Interviewer: The target is a VapC45 PIN-like domain-containing protein from a Kiritimatiellia bacterium.

Target sequence: MNTLWLDSAIPMRTVETATRLLADEWKICSIRKSDGDCLTDQQLKASLESSGPGTWLVLLDPALSGNPHRRNAWEALGVSLLILSRDWLDLSLETFSLRLMQRILDLDRLAKSDTPKMLDVPADPTARARTYTGK

Starting minibinder: SEYIIFVFSSDIPGLEAALRLLKKALKEVENSKDIDEEQIRYLRKRIRFLEIFIEILKEDEEEEEEKKKKKKKHN

The predicted pose of the binder on its target:
Amino acid sequence: MNTLWLDSAIPMRTVETATRLLADEWKICSIRKSDGDCLTDQQLKASLESSGPGTWLVLLDPALSGNPHRRNAWEALGVSLLILSRDWLDLSLETFSLRLMQRILDLDRLAKSDTPKMLDVPADPTARARTYTGK
Amino acid sequence: SEYIIFVFSSDIPGLEAALRLLKKALKEVENSKDIDEEQIRYLRKRIRFLEIFIEILKEDEEEEEEKKKKKKKHN
Repeated sequence: MNTLWLDSAIPMRTVETATRLLADEWKICSIRKSDGDCLTDQQLKASLESSGPGTWLVLLDPALSGNPHRRNAWEALGVSLLILSRDWLDLSLETFSLRLMQRILDLDRLAKSDTPKMLDVPADPTARARTYTGK
Repeated sequence: SEYIIFVFSSDIPGLEAALRLLKKALKEVENSKDIDEEQIRYLRKRIRFLEIFIEILKEDEEEEEEKKKKKKKHN
């Protein structure tokens, strides 16, 4: 069973939708706890380590959700990344949730490899996720 | 790999139309000579997703209507 971690910037309605839909195939986790507080970096690192192989983390634009040291640390733990580009910030909450769920539903095809991936994901649903270049 | 890429409107009537099209596509795949189980699983996931997402949007509309009624009472 694979684990999906969702960044604190991702709306709780997306977390709820993913949980309702994917609970038989994915363990769904959020960096934002139910009380609104977020996991510390140390807590998140420990949680990602315990989630095991096949863990994915969805991050909003690196300039908004983390620094390069955090991304490199996640990659070193064997975590695959979906990095949402800046154009996602222009979307309404409903469209954001709809399009993100469509990308999440594609993860079983992306997760067939045992090699961690780092993917740049545009908001345009017809655009392919591409290898993230880091710049 | 051939699968349908969906560009959805985020309003309820558009999503219900997309749901109908996905159900039609599922019947066509299920009736094909060479049954593609991965395509069937793909379509069933999208159908279930739209059902859940439409339900959530309907819940959101009910919540917004309640907020409007509260605001009207205050005025």

Designer: All the structures and binding outcomes here are computed predictions, and none has been measured.

Interviewer: Take S10Q+I52L. The binder's Ser10, in a loop, hydrogen-bonds to the target's Thr95, and its Ile52, in helix 2, rests against the target's Arg20 and Leu21. What happens?

Designer: The calculation strongly disfavors this variant and finds no reliable binding pose. Glutamine may be too long for serine's hydrogen bond, and leucine branches differently from isoleucine, but either mutation could be responsible.

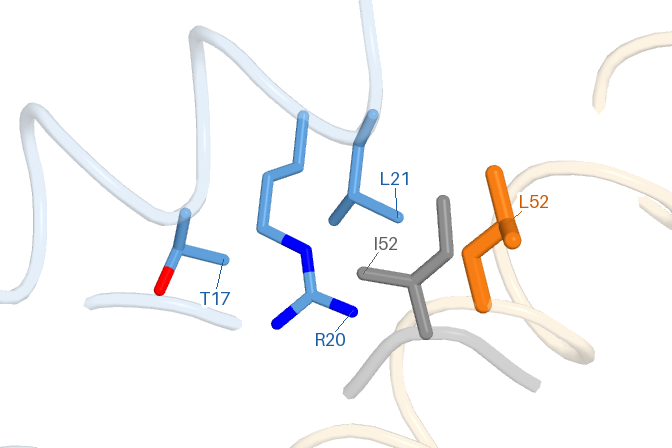
I52L beside the target's Thr17, Arg20 and Leu21, with the old side chain gray, the new one orange and target residues blue. Dashes in these pictures mark polar contacts in a single prediction; the text goes by what most predictions agree on, which may be fewer bonds.

Interviewer: And S10Y alone, replacing that same partner of the target's Thr95?

Designer: It is disfavored, with no dependable placement of the binder. A large ring probably fits poorly where the small serine sits.

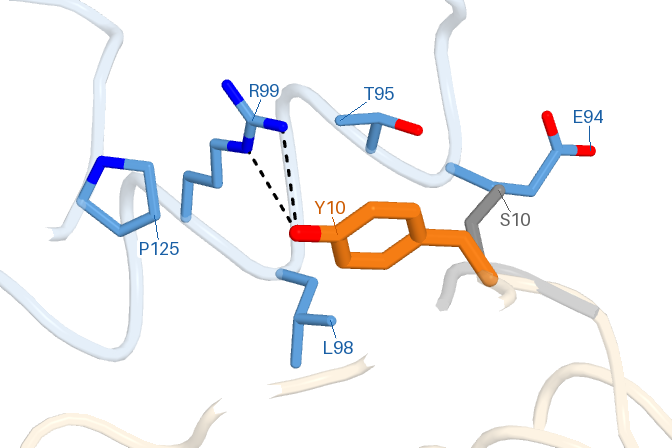
S10Y near the target's Glu94, Thr95 and Leu98.

Interviewer: What about L15D+E38D+D60N? Leu15, in helix 1, touches the target's Leu98, while Glu38 and Asp60, in helix 2, form salt bridges with the target's Lys112 and Arg13.

Designer: That is heavily disfavored, and the pose becomes uncertain. The mutations put a charge at a hydrophobic contact, shorten one acid and neutralize another. Any of these could hurt.

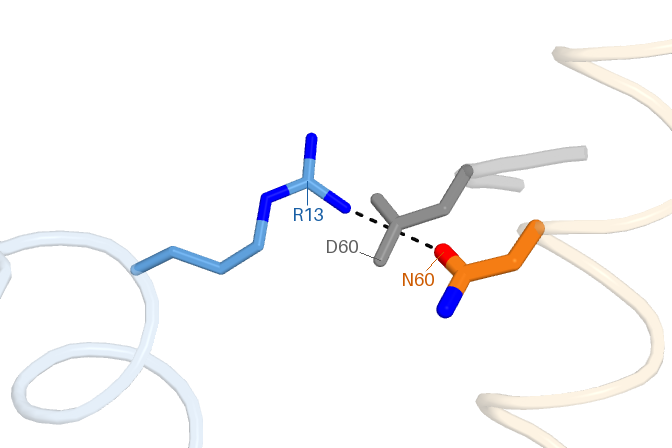
D60N beside the target's Arg13.

Interviewer: F8W enlarges a loop residue lying against the target's Leu98 and Gln102. How does it fare?

Designer: The calculation is essentially indifferent, so the parent sequence stays. Trp8 lies against the target's Pro125 and Thr126 instead. The binder's Val7 takes up Leu98 and Gln102, and its Ile5 leaves Thr126. The loop seems to trade contacts without gaining overall.

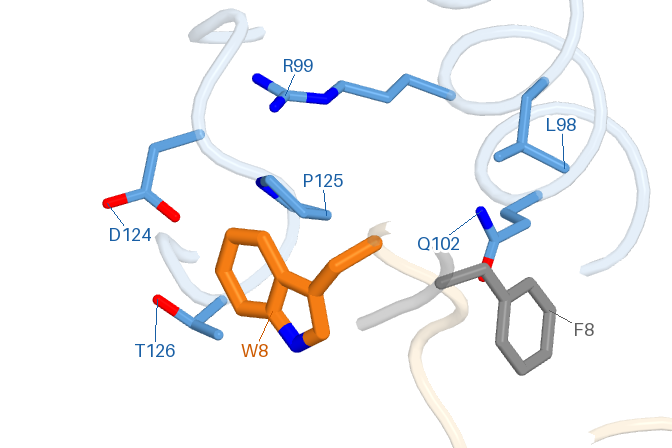
F8W among the target's Leu98, Gln102, Pro125 and Thr126.

Interviewer: Suppose L15F changes the helix 1 contact with the target's Leu98.

Designer: The calculation disfavors it and cannot settle on a pose. Phenylalanine is still hydrophobic, so its size or shape is the likely problem, at the interface or within the binder's fold.

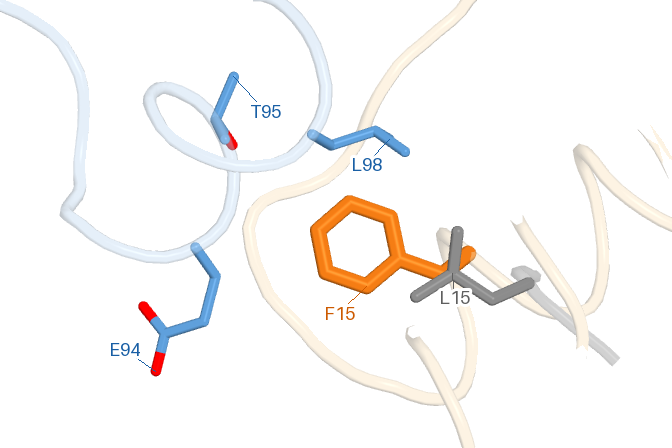
L15F near the target's Glu94, Thr95 and Leu98.

Interviewer: In S1G+Y3A+Y42A, Ser1 has no lasting target contact, while Tyr3 and Tyr42 only graze the target's Arg109 and Asp106. What is the result?

Designer: It is neither favored nor disfavored, and is not carried forward. None of the replacements holds a contact, though the binder's Lys45 and Phe49 pick up the target's Leu105 and Gln102. The original side chains apparently contribute little here.

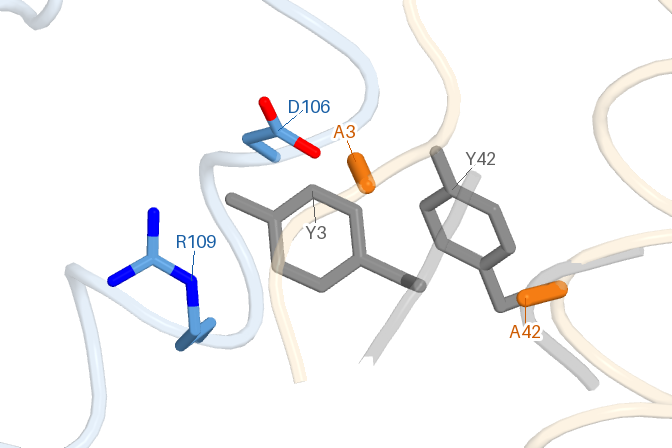
Y42A and Y3A with the target's Asp106 and Arg109.

Interviewer: K45G+R46H+F53S+E55Q falls entirely in helix 2. Lys45 pairs with the target's Glu25 and Asp108, and Arg46 pairs with Asp106 while touching Leu105. Phe53 covers the target's Ser97 and Leu98, and Glu55 brushes Arg20.

Designer: The combination is strongly disfavored, leaving no credible pose. Replacing the Phe53 ring with a small polar group may uncover hydrophobic surface. Salt bridges are removed too, so no single mutation can be blamed.

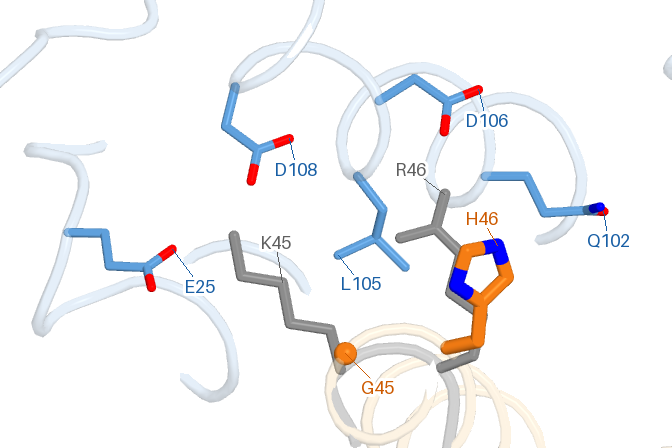
R46H and K45G laid onto the parent's pose, near the target's Glu25, Leu105, Asp106 and Asp108.

Interviewer: How about K45M+R46Y+I52F? That replaces the same two basic residues, plus the isoleucine against the target's Arg20 and Leu21.

Designer: This is disfavored by the calculation, again without a trustworthy pose. The new rings may crowd the helix face, and the target's acids lose their partners with no evident substitute.

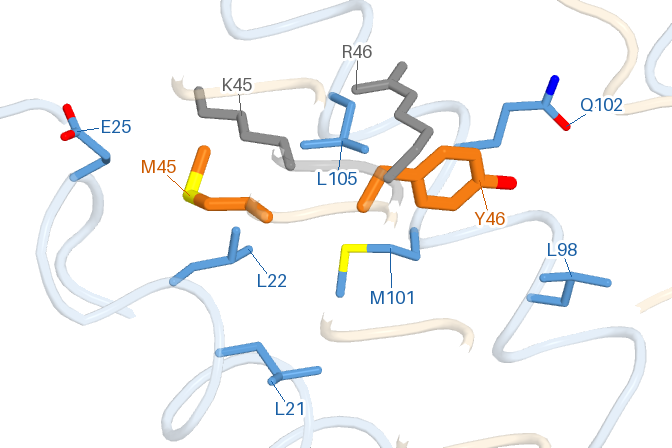
K45M and R46Y near the target's Leu21, Glu25, Gln102 and Leu105.

Interviewer: Consider S10P+I35P+F49L. Ser10 bonds to the target's Thr95, and Ile35 is a loop residue with no regular contact. Phe49, in helix 2, spans the target's Thr17, Leu21, Leu98, Met101 and Leu105.

Designer: The calculation favors it, and it becomes the parent sequence. Pro10 rests on the target's Glu94, Pro35 stays clear, and Leu49 keeps Leu21, Met101 and Leu105. The binder's Arg41 gains a salt bridge to the target's Asp108, while its Lys45 loses Glu25. Leucine may let the helix seat better, and the prolines may stiffen their loops, but these effects cannot be separated.

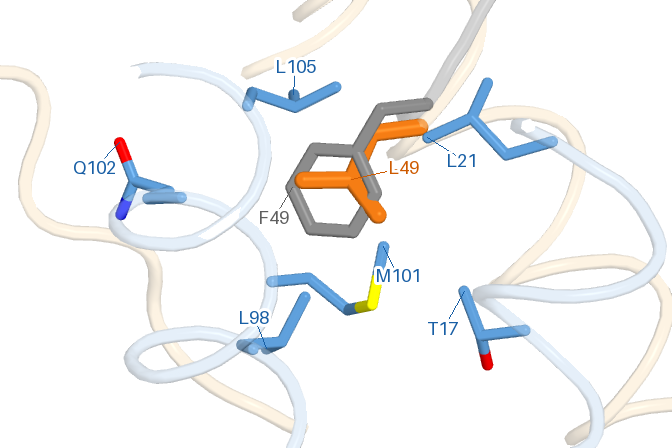
F49L among the target's Thr17, Leu21, Leu98, Met101 and Leu105.

Interviewer: What does R46Q+I56L+K72R+K73Y do? Arg46 contacts the target's Leu105 and Asp106, and Ile56 now lies across Arg13, Glu16, Thr17 and Arg20. The two lysines, late in helix 2, have no steady partner.

Designer: It comes out disfavored. Gln46 keeps the target's Leu105 but loses the salt bridge, Leu56 retains only Arg13, and positions 72 and 73 remain unengaged. Poorer packing at 56 is a plausible cause, though it is not isolated.

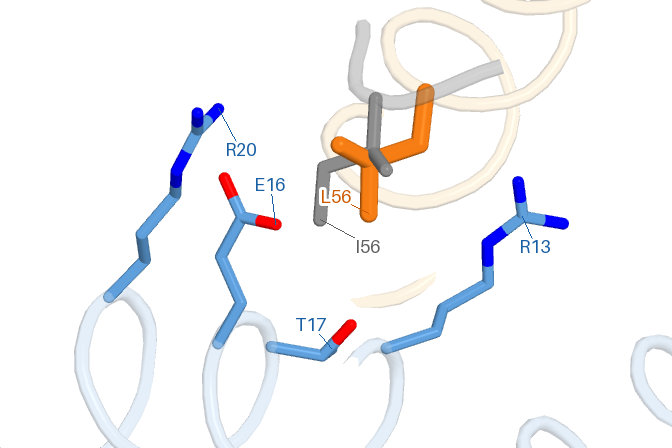
I56L beside the target's Arg13, Glu16, Thr17 and Arg20.

Interviewer: And L49Y+I52L+D60M? Leu49 meets the target's Leu21, Met101 and Leu105, Ile52 meets Thr17, Arg20 and Leu21, and Asp60 pairs with Arg13.

Designer: The calculation disfavors this by a wide margin, and the binder shifts. Tyr49 loses the target's Met101, Leu52 keeps only Leu21, and Met60 lies against Arg13 and Glu94 without a salt bridge. Tyrosine may be too bulky or polar for this patch. I52L has also appeared in another strongly disfavored variant, which is suggestive but not proof.

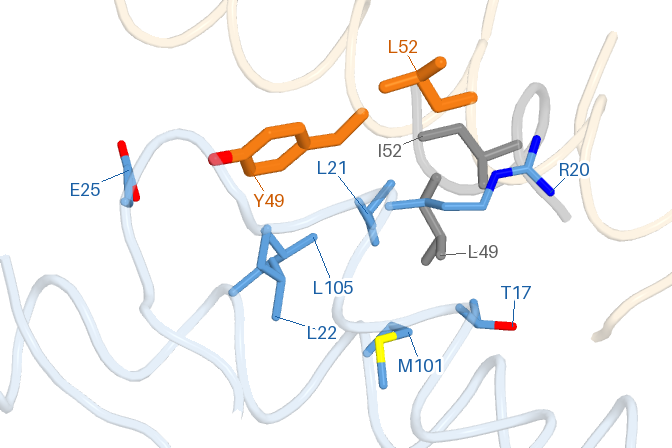
L49Y and I52L near the target's Thr17, Arg20, Leu21, Met101 and Leu105.

Interviewer: Take I5R+I52V. The binder's loop residue Ile5 touches the target's Pro125 and Thr126, and Ile52 still touches Thr17, Arg20 and Leu21.

Designer: This pair is favored and gives the new parent sequence. Arg5 keeps both contacts, despite approaching the like charge of the target's Arg103. Val52 holds Arg20 and Leu21, while the binder's Phe53 reaches Thr17. Valine keeps isoleucine's branching next to the backbone with less bulk, which may suit this spot, although Arg5 could equally account for the gain.

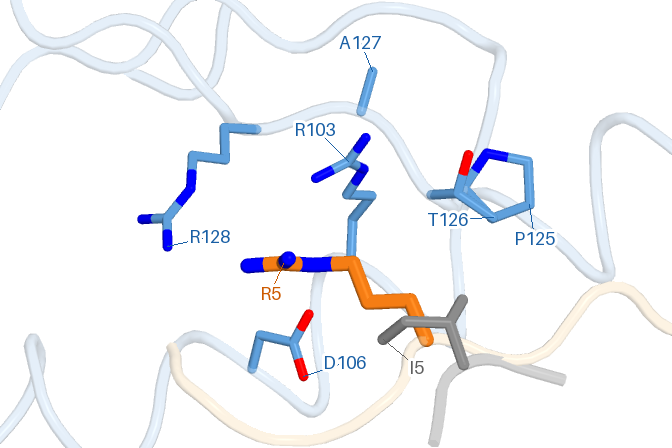
I5R near the target's Arg103, Asp106, Pro125 and Thr126.

Interviewer: What about K45E+E55D? Lys45 leans on the target's Leu105 and pairs with Asp108, and Glu55 now pairs with Arg20.

Designer: The calculation disfavors it. Glu45 still touches the target's Leu105, but both salt bridges disappear and Asp55 has no lasting contact. An acid near Asp108 is probably repelled, and aspartate may be too short to reach Arg20.

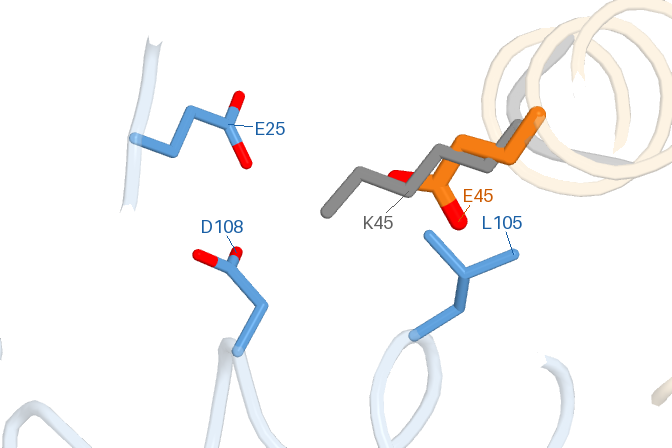
K45E near the target's Glu25, Leu105 and Asp108.

Interviewer: In F6Y+L15T+K45Y+L49V, Phe6 makes a backbone hydrogen bond to the target's Gln102, Leu15 skims Leu98, and Lys45 contacts Leu105 and Asp108. Leu49 now reaches the target's Leu21, Leu98, Met101, Gln102 and Leu105. How does that fare?

Designer: It is strongly disfavored, and no convincing pose emerges. Valine may underfill the central patch, and threonine may weaken the packing of helix 1. With the tyrosines added too, the cause remains open.

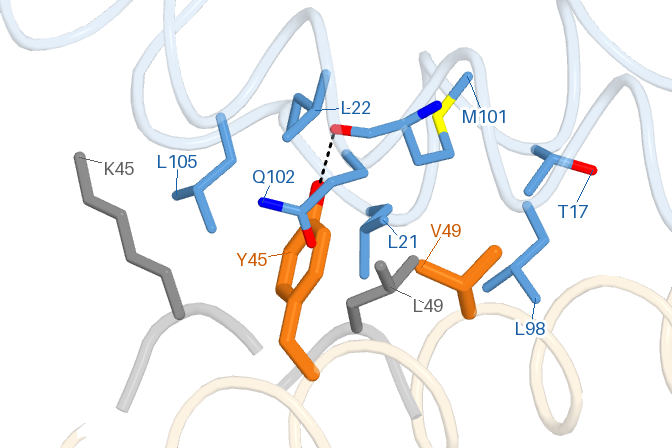
L49V and K45Y near the target's Leu21, Leu98, Met101 and Leu105.

Interviewer: What about R46H by itself? Arg46 still touches the target's Leu105 and pairs with Asp106.

Designer: It is favored by the calculation and joins the parent sequence. His46 keeps the Leu105 contact. The binder's Arg5 takes over the target's Asp106, and its Glu2 gains a salt bridge to the target's Arg128. Histidine may make room for the N-terminal loop to attach more closely. The earlier variant containing R46H had no Arg5 and carried other mutations, which may explain the difference.

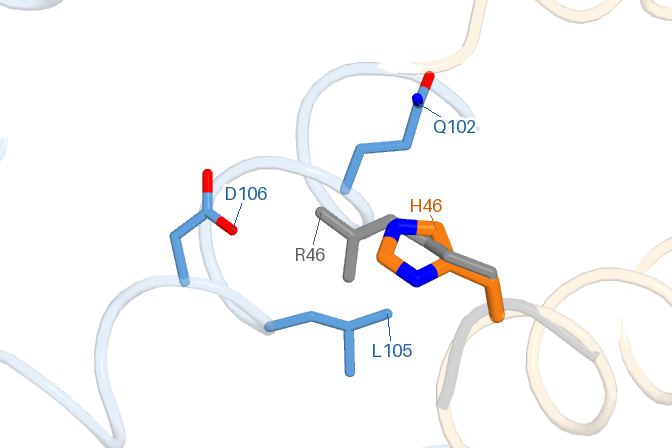
R46H beside the target's Gln102, Leu105 and Asp106.

Interviewer: And V7D+R41K+K45G+F53M? Val7 touches the target's Pro125, Arg41 currently has no stable partner, and Lys45 contacts Leu105 and Asp108. Phe53 covers the target's Thr17, Glu94, Ser97 and Leu98.

Designer: The calculation favors this variant, so all four mutations are kept. Asp7 stays against the target's Pro125 and adds a salt bridge to Arg99. Lys41 pairs with the target's Asp108, Gly45 only brushes Leu21 and Leu105, and Met53 rests on Leu98. The binder's Glu38 also regains the target's Lys112. Lys41 may compensate for losing Lys45, and methionine preserves a hydrophobic contact that serine probably could not. The credit belongs to the set.

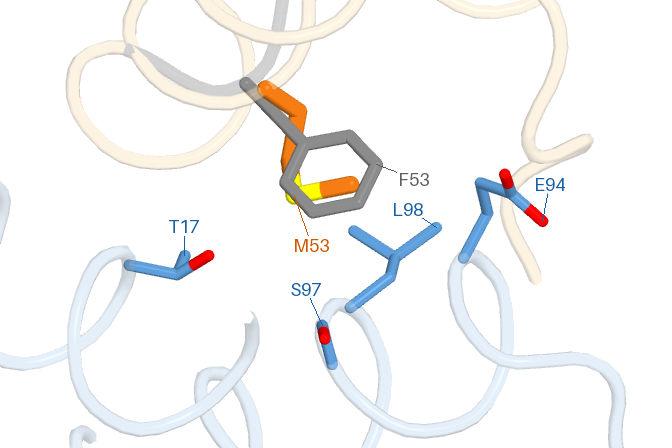
F53M near the target's Thr17, Glu94, Ser97 and Leu98.

Interviewer: Which design is best overall?

Designer: That one, which is strongly favored over the start and has a confidently predicted interface. It carries I5R+V7D+S10P+I35P+R41K+K45G+R46H+F49L+I52V+F53M.

Final sequence: SEYIRFDFSPDIPGLEAALRLLKKALKEVENSKDPDEEQIKYLRGHIRLLEVMIEILKEDEEEEEEKKKKKKKHN

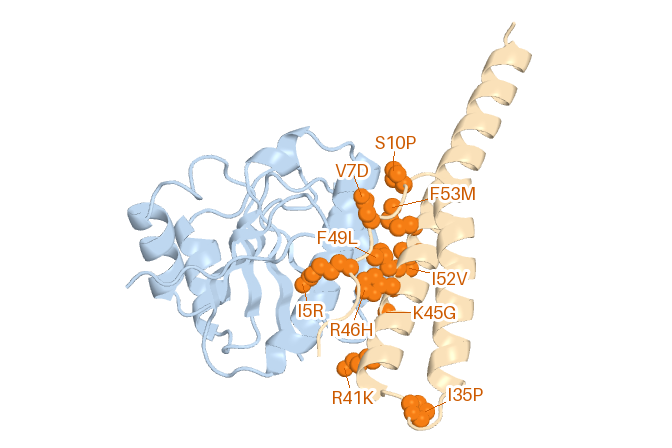
The final complex, with the target pale blue, the binder pale orange and side chains that differ from the start as orange spheres.

Interviewer: What does this target want from a binder?

Designer: The predictions favor a helix with medium-sized hydrophobic side chains against the target's Leu21, Leu98, Met101 and Leu105. That means leucine at binder position 49, valine at 52 and methionine at 53, with histidine at 46 and isoleucine at 56 on either side.

Around that patch, they favor complementary charges. The binder's Glu2, Asp7, Glu38, Glu59 and Asp60 meet the target's Arg128, Arg99, Lys112, Arg20 and Arg13, respectively. Its Arg5 and Lys41 meet the target's Asp106 and Asp108, and which position supplies those positive charges appears flexible. In the binder's loop, Phe6 bonds through its backbone to the target's Gln102, an aromatic ring at 8 adds packing, and a compact residue suits 10.

The clearest things to avoid are tyrosine at 10 and phenylalanine at 15, each disfavored alone. Combined mutations also argue, less directly, against polar residues at 15 or 53, an acid at 45, tyrosine or valine at 49, leucine or phenylalanine at 52, leucine at 56, and removing the charge at 60.